# Fitting a nanobody to a phage terminase small subunit

How does a binder hold a surface where greasy and charged side chains sit side by side? This site on the terminase small subunit of an unclassified Caudoviricetes phage mixes the two along its helices, beside a short strand with backbone groups available for hydrogen bonding. A partner has to cover the hydrophobic patches without leaving polar groups buried and unpaired.

The target sequence: MKFAAFQNPAVFELLNRLFVAQVPVKVAYKLSKIQKAVTVESERYQELRMKIVTKHGSKDEAGELIVDEAGNAKLEDGVIEALVEEMRELHDIEVALDNKIKLDDLEKVELSATDLSILEMLDILEE

The starting nanobody, a VHH of 119 residues: QVQLVESGGGLVQPGGSLRLSCAASGFTLTDADMYWVRQAPGKGPEWLSHMSKDGSTIKYTDSVKGRFTISRDNAKNTLYLQMNSLKPDDTAVYYCVALFMGVFLDPYWGQGTQVTVSS

The predicted pose of the binder on its target:
């Protein structure tokens, strides 16, 4: 999967639905490992993203990142392009999730075509 | 589900014109700062034009000033780049980029459209 997947909130919404679904214990174990792996990679994504924002964000005299009332970083003119280019490199990072699940394992779960597209994007379906 | 889809690229002779479109979905164009960016093979990205989310600020890089025009149609939720007096050096993949400056500072890229300027 690419880190760009973490820009889509539907990814987390689907995984939460799968994690709470009533399924056989062996399927629940695989789903719990998938959920943990996605959580670890999502946290790594957010840490790297924050490093990019902190690198380009304006600093006060104490060297702390200047943020507005909504928590948005203050950016000087001319840094936006570099920040966006680094973010693109971050979003293109590919990670392998070690655990996969069969569609047959989810037979009791109602899945839409959109849900299937998300599962394929995450690369967690096995044949 | 922010999505950007560029179209209107193709093969054109030097001196020709093309109009690129960027169809946006999952957000309204007036919620984002919009950019056109191009990338030639083996080169870094070149930031061509910017339109602010309220439409009040429009900027161009020097290499395209007077030849390229950014515009949008809010009713169609579509951004445009009119490209005139095209040169072989304009050959590249052209992307639109949406930047949300509010929460999380999230940039989104389209898939790109190829423009080839050749005789």
């Amino acid at each position: 999967m690419k880190f760009a997947a973490f820009q889509n909130p539907a990814v987390f919404e689907l995984l939460n639905r799968l994690f709470v679904a009533q399924v056989p214990v062996k399927v629940a174990y695989k789903l719990s490992k998938i959920q943990k792996a996605v959580t670890v990679e999502s946290e790594r994504y957010q840490e790297l993203r924050m490093k990019i924002v902190t690198k380009h964000g304006s600093k006060d005299e104490a060297g702390e990142l200047i943020v507005d009332e909504a928590g948005n970083a203050k950016l000087e003119d001319g840094v936006i392009e570099a920040l966006v280019e680094e973010m693109r490199e971050l979003h293109d990072i590919e990670v392998a999730l070690d655990n996969k699940i069969k569609l047959d394992d989810l037979e009791k779960v109602e899945l839409s075509a959109t849900d299937l597209s998300i599962l394929e994007m995450l690369d967690i379906l096995e044949e | 589900q922010v999505q950007l889809v560029e179209s209107g690229g193709g093969l054109v002779q030097p001196g020709g014109s093309l109009r690129l479109s960027c169809a946006a979905s999952g957000f309204t164009l007036t919620d984002a700062d919009m950019y056109w960016v191009r990338q030639a093979p083996g080169k870094g990205p070149e930031w061509l034009s910017h339109m602010s989310k309220d439409g009040s600020t429009i900027k161009y890089t020097d290499s395209v000033k007077g030849r390229f025009t950014i515009s949008r149609d809010n009713a169609k939720n579509t951004l445009y780049l009119q490209m005139n007096s095209l040169k072989p050096d304009d050959t590249a993949v052209y992307y639109c980029v949406a930047l949300f400056m509010g929460v999380f500072l999230d940039p989104y890229w389209g898939q790109g459209t190829q423009v080839t300027v050749s005789s």

All structures and binding effects here come from computer models, and none is an experimental finding. Residues are numbered sequentially along each chain, not by an antibody scheme.

At the start, the nanobody's framework residues Pro45, Trp47, Tyr95 and Trp109 lay against the target helix bearing Glu81, Val84, Glu85 and Arg88, while CDR3 reached the target's Gln7, Arg49 and Asn72. Each candidate was made by mutating the parent, the best nanobody up to that point.

## 1. Leu105Gly + Tyr108Glu

This pair was expected to reduce affinity sharply, and the model could not place the nanobody reliably. In the parent's CDR3, Leu105 nestled among the target's Val53, Leu75 and Leu83, and Tyr108 rested on the target's Gln7, hydrogen bonding to its backbone. Losing either large side chain could have been responsible.

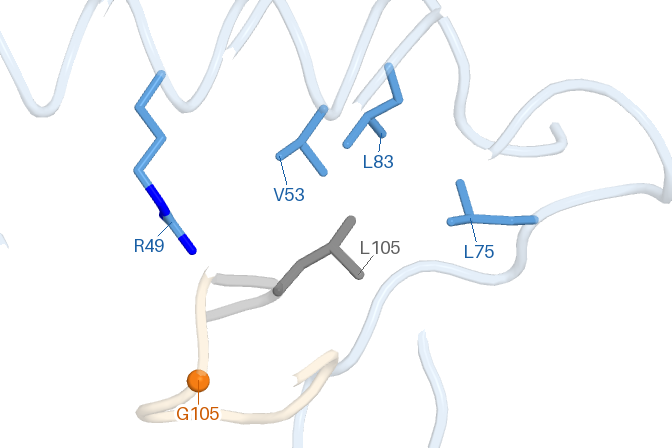
Leu105Gly overlaid on the parent's pose, with the old side chain in gray, the new residue in orange and the target's Arg49, Val53, Leu75 and Leu83 in blue. The close-ups each come from a single predicted structure, whose polar contacts are dashed; the text follows the consensus of the predictions, so the two can differ.

## 2. Phe104Gly

Phe104Gly was a better predicted binder and became the parent. The CDR3 phenylalanine had contributed only a backbone hydrogen bond to the target's Arg49. Glycine kept it and added another to the target's Asn72, perhaps because the loop could settle closer without an idle ring.

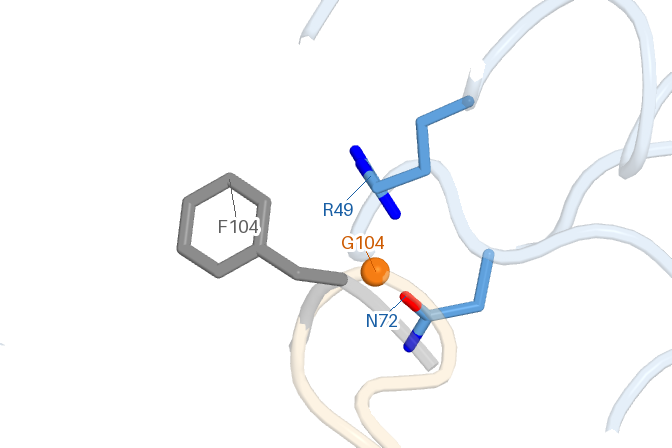
Phe104Gly with the target's Arg49 and Asn72.

## 3. Tyr35Leu + Asp106Tyr

The candidate came out far behind in the prediction, with no dependable binding geometry. Tyr35 in CDR1 had only grazed the target's Ile80, whereas Asp106 in CDR3 had hydrogen bonded to the target's Gln7. This candidate alone could not apportion the damage.

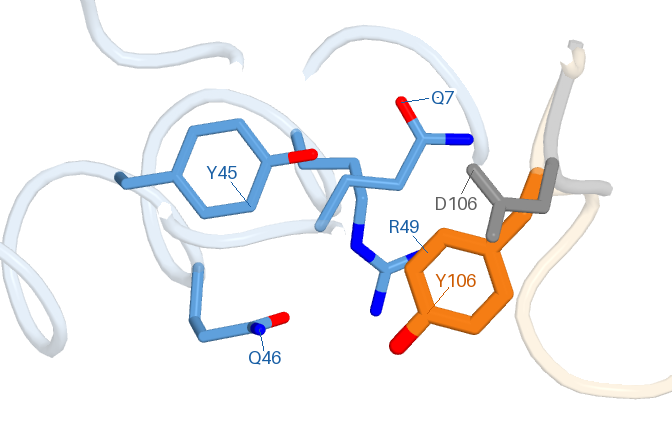
Asp106Tyr with the target's Gln7, Tyr45, Gln46 and Arg49.

## 4. Lys59Arg + Tyr108Lys

These mutations made a much poorer predicted binder whose placement was uncertain. Lys59 in CDR2 had brushed the target's Asp77, and arginine preserved its charge. Replacing Tyr108's ring with a flexible cation beside the target's Gln7 seems the likelier problem, although it was not tested alone.

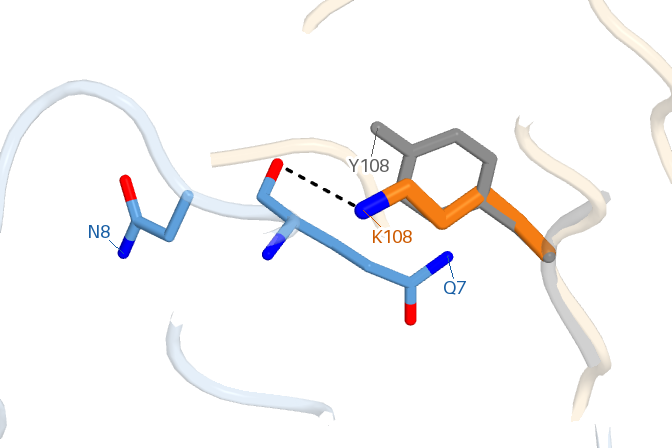
Tyr108Lys with the target's Gln7 and Asn8.

## 5. Met101Leu + Pro107Val

A large drop in affinity was expected for this combination. In CDR3, Met101 had skimmed the target's Asn72 and Leu75, and leucine made a backbone hydrogen bond to Asn72. Valine retained Pro107's backbone bond to the target's Gln7 and its packing against Val84 and Met87, but lost His91.

The nanobody's Leu99 gained contact with the target's Ile80, while its Gly104 and Asp106 lost their bonds to Arg49 and Gln7, respectively. Such scattered changes suggest that the loop shifted.

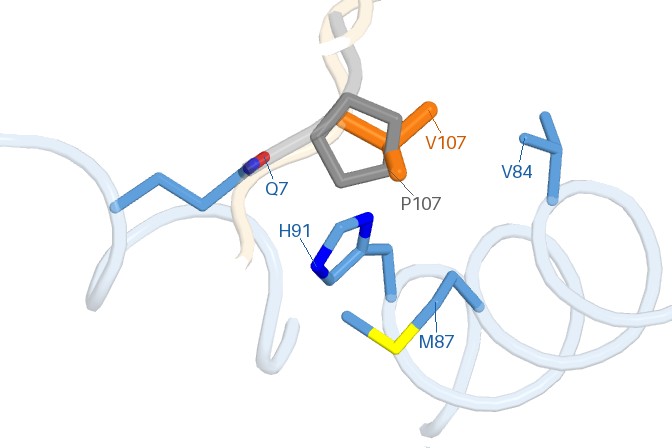
Pro107Val with the target's Gln7, Val84, Met87 and His91.

## 6. Tyr108Phe

Predicted binding was essentially unchanged, and the parent stayed. Phenylalanine still lay against the target's Gln7 but could not hydrogen bond to its backbone, which suggests the tyrosine hydroxyl added little.

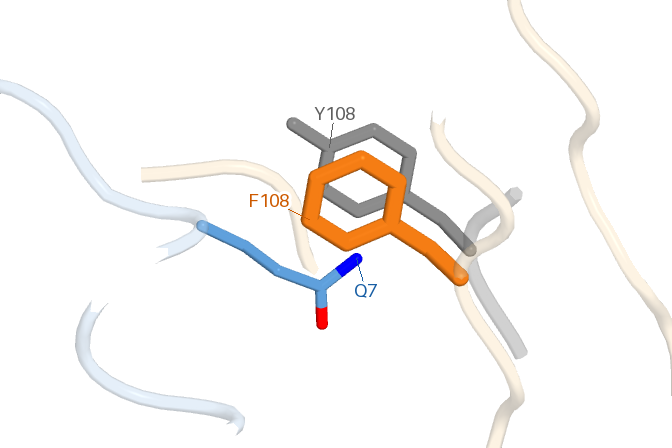
Tyr108Phe with the target's Gln7.

## 7. Tyr35Asn + Gly104Asp

This candidate fell far behind in the prediction and found no convincing pose. Gly104 had bonded through its backbone to the target's Arg49 and Asn72, and Tyr35 had lightly touched Ile80. Burying a carboxylate may have been costly, but losing the tyrosine could equally have disturbed the nanobody.

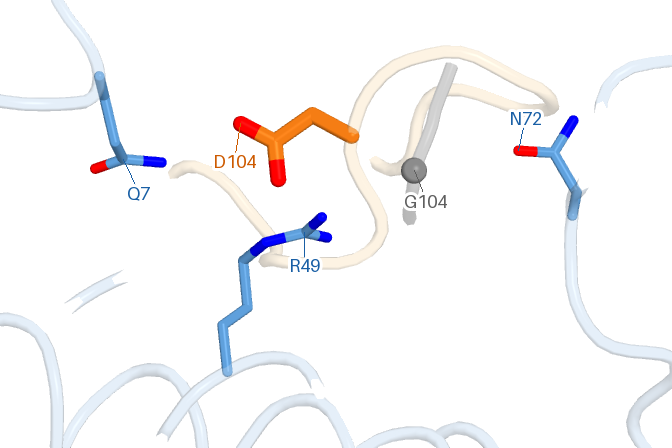
Gly104Asp overlaid on the parent's pose, with the target's Gln7, Arg49 and Asn72.

## 8. Asp106Tyr

On its own, Asp106Tyr was a much poorer predicted binder. Tyrosine traded aspartate's hydrogen bond to the target's Gln7 for packing against Gln7 and Arg49 and a bond to Arg49. The nanobody's Val103 gained contacts with the target's Arg49, Met50 and Gly71, while its Leu105 left Val53.

Those gains do not explain the outcome. Aspartate's bond or its charge may have mattered more, and this mutation could account for candidate 3.

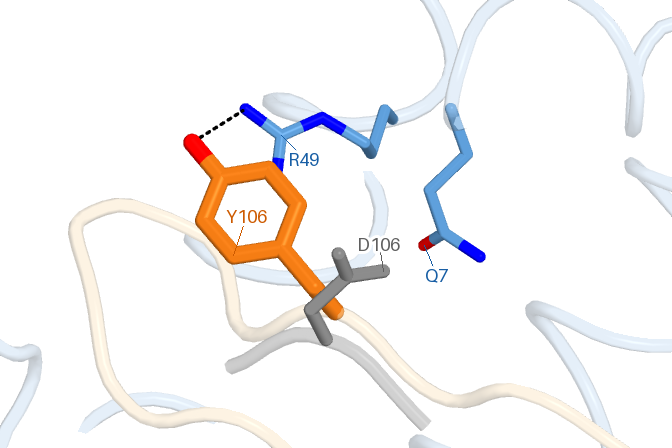
Asp106Tyr with the target's Gln7 and Arg49.

## 9. Val97Gly

Val97Gly was expected to reduce affinity greatly, leaving no trustworthy pose. Val97 made only glancing contact with the target's Val84, too little to explain this. Sitting at the base of CDR3, it may have supported the loop in a way glycine could not.

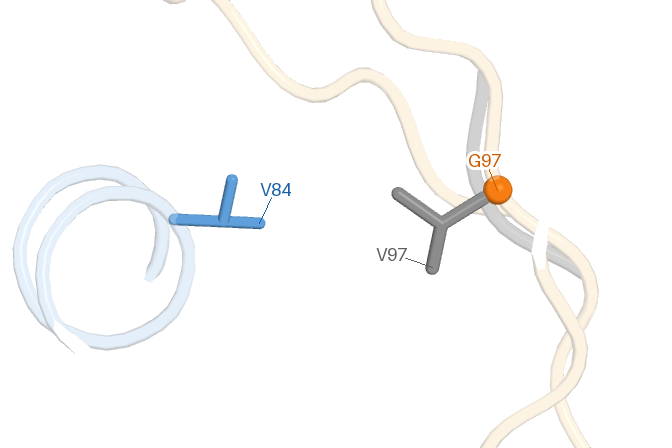
Val97Gly overlaid on the parent's pose, with the target's Val84.

## 10. Ser52Glu + Pro107Val

The pair came out behind in the prediction. Neither serine nor glutamate at CDR2 position 52 made a lasting contact. Valine at 107 again kept the target's Gln7, Val84 and Met87 but lost His91, making proline's removal the more plausible cause.

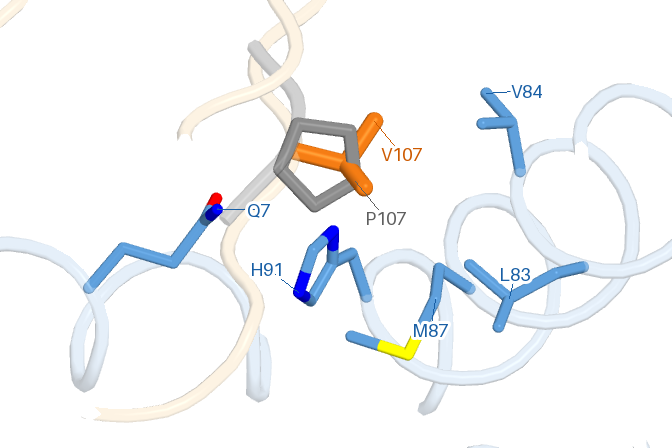
Pro107Val with the target's Gln7, Leu83, Val84, Met87 and His91.

## 11. Met101Tyr

Met101Tyr came out about level in the prediction and was not kept. Methionine had grazed the target's Asn72 and Leu75, and tyrosine grazed Asn72 and Ile80. Apparently neither was buried enough to matter much.

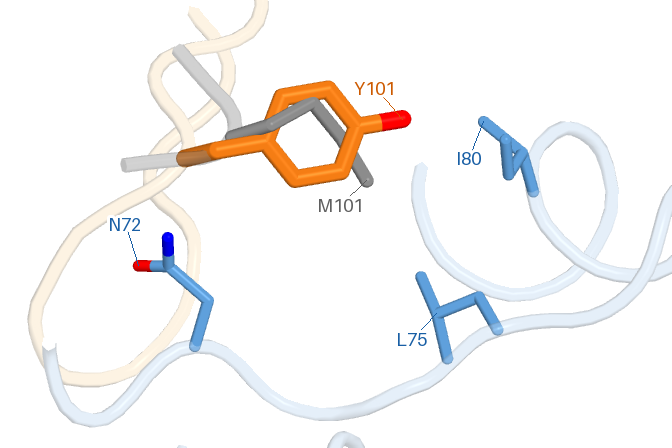
Met101Tyr with the target's Asn72, Leu75 and Ile80.

## 12. Leu105Asp + Pro107Arg

The result was a far poorer predicted binder that the model could not dock with confidence. Leu105 had covered the target's Val53 and Leu75, and Pro107 its Val84, Met87 and His91. Both mutations put charges at largely hydrophobic patches, where shedding water was probably expensive.

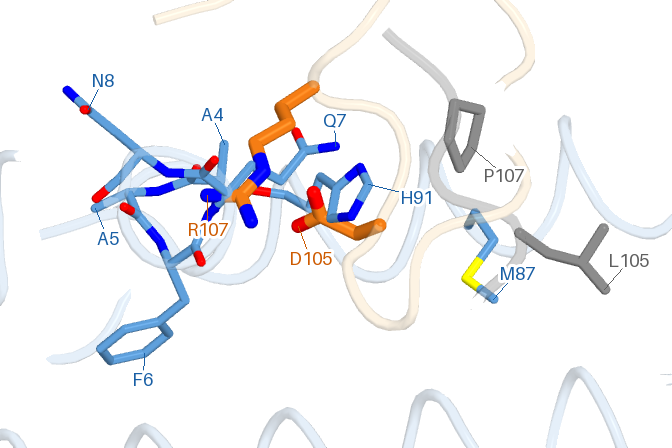
Leu105Asp + Pro107Arg overlaid on the parent's pose, with target residues including Phe6, Gln7, Met87 and His91.

## 13. Val103Pro + Leu105Trp

Together these were expected to enhance affinity, and the candidate became the parent. Val103 in CDR3 had only brushed the target's Asn72, whereas proline made a backbone hydrogen bond to Arg49. At 105, tryptophan gave up the target's Val53, kept Leu75, and bonded to Arg49 through its backbone and to the backbone of Ala73 through its side chain. The nanobody's Gly102 lost its bond to Asn72.

An indole offers both a hydrophobic face and an NH donor, which plausibly suited this border between greasy and polar surface. Proline may also have stiffened the loop, and neither mutation can be credited alone.

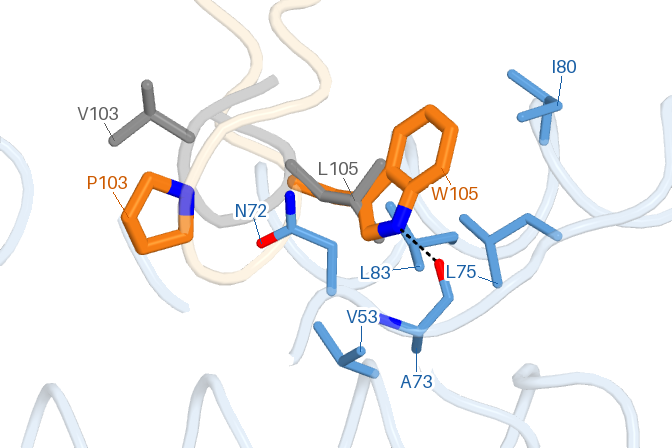
Val103Pro + Leu105Trp with the target's Val53, Asn72, Ala73, Leu75, Ile80 and Leu83.

## 14. Gly104Ser + Pro107Ile

This combination finished far behind in the prediction, without a reliable pose. Gly104 had held a backbone bond to the target's Arg49, and Pro107 had fitted against Val84, Met87 and His91. Earlier results cast suspicion on removing proline, though serine's effect was not isolated.

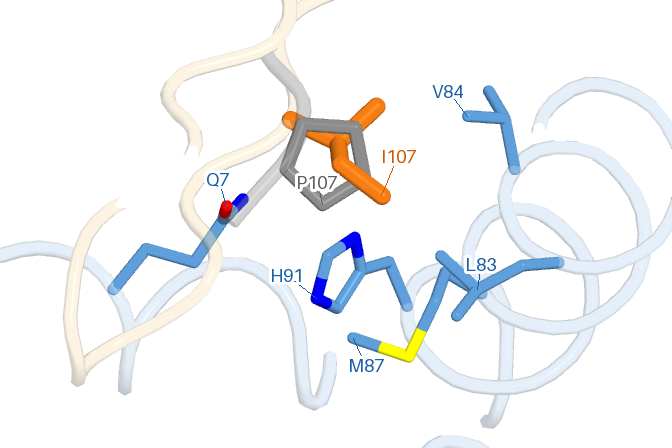
Pro107Ile with the target's Gln7, Leu83, Val84, Met87 and His91.

## 15. Gly104Asn

Gly104Asn came out ahead in the prediction and was carried forward. Asparagine kept glycine's backbone bond to the target's Arg49 and restored the one to Asn72. Its side chain lay against the target's Met50 and Asn72 and hydrogen bonded to the backbones of Gly71 and Ala73, while the nanobody's Met101 settled against Asn72.

A neutral amide can both donate and accept hydrogen bonds, which probably made it a good match for the exposed strand.

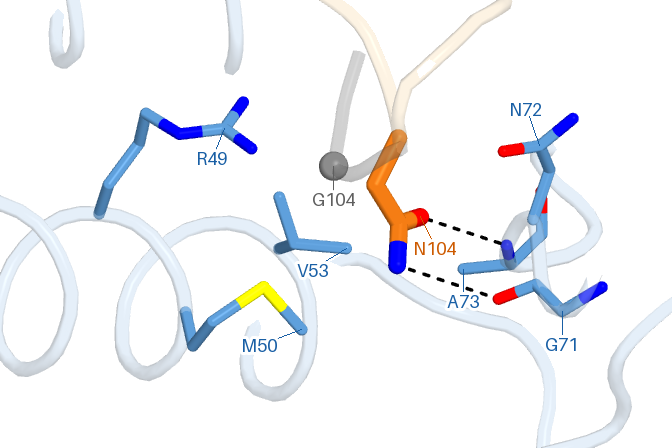
Gly104Asn with the target's Arg49, Met50, Val53, Gly71, Asn72 and Ala73.

## 16. Asn104Gln

Expected affinity stayed about the same, so asparagine remained. Glutamine reproduced its contacts and also reached the target's Val53. The shared amide seems to have mattered more than side-chain length.

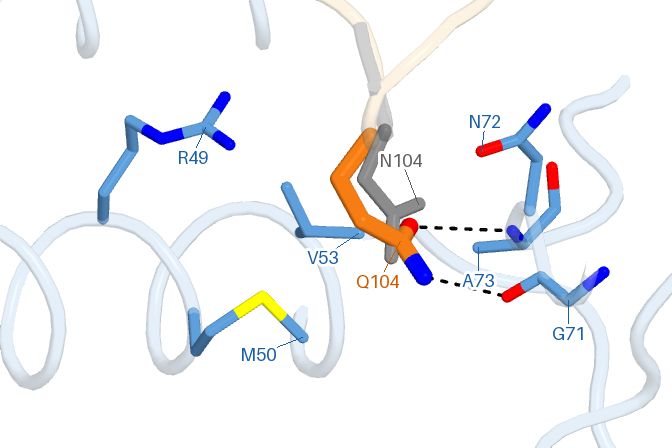
Asn104Gln with the target's Arg49, Met50, Val53, Gly71, Asn72 and Ala73.

## 17. Pro107Leu

Pro107Leu was a much poorer predicted binder, with no well-defined pose, and was dropped. Proline had bonded through its backbone to the target's Gln7 while fitting against Val84, Met87 and His91. Leucine is hydrophobic too, so proline's compact shape or backbone constraint was probably what counted.

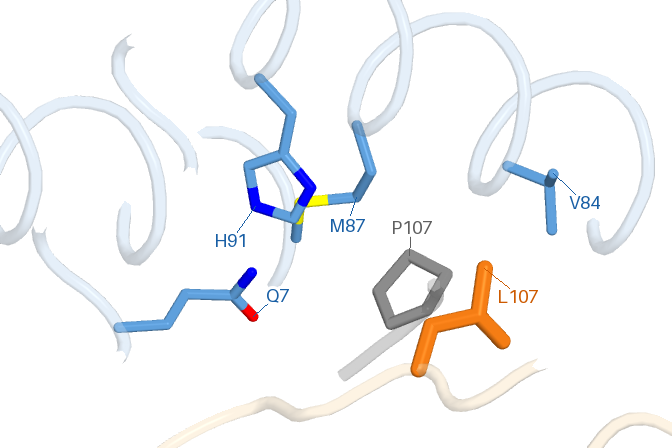
Pro107Leu with the target's Gln7, Val84, Met87 and His91.

## What the predictions favor

Candidate 15 was the best overall, a far better predicted binder than the start, with a confidently modelled interface. It differed by Val103Pro + Phe104Asn + Leu105Trp.

Its sequence: QVQLVESGGGLVQPGGSLRLSCAASGFTLTDADMYWVRQAPGKGPEWLSHMSKDGSTIKYTDSVKGRFTISRDNAKNTLYLQMNSLKPDDTAVYYCVALFMGPNWDPYWGQGTQVTVSS

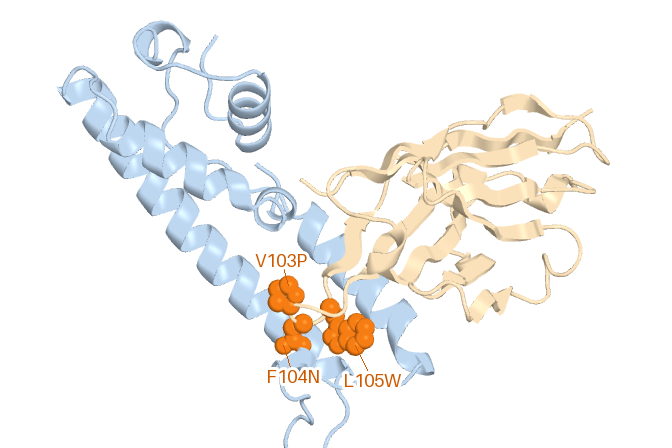
The final complex, with the target in pale blue, the nanobody in pale orange and the changed side chains as orange spheres.

The predictions favor a nanobody whose Pro45, Trp47, Leu99 and Trp109 cover the target helix around Val84, while CDR3 positions 103 to 108 supply most of the hydrogen bonds. At 104, they favor a neutral amide facing the target's Gly71 to Ala73 strand. Proline at 103 and tryptophan at 105 were favored as a pair, the first bonding to the target's Arg49 and the second bonding to Ala73 while covering Leu75 and Ile80.

They also favor keeping the nanobody's Val97, Asp106 and Pro107, and an aromatic ring at 108 against the target's Gln7, while position 101 tolerated tyrosine. Avoid glycine at 97, tyrosine at 106 and replacing proline at 107. Glycine or aspartate at 105, aspartate at 104 and charges at 108 also look unfavorable, although these were only seen alongside other mutations.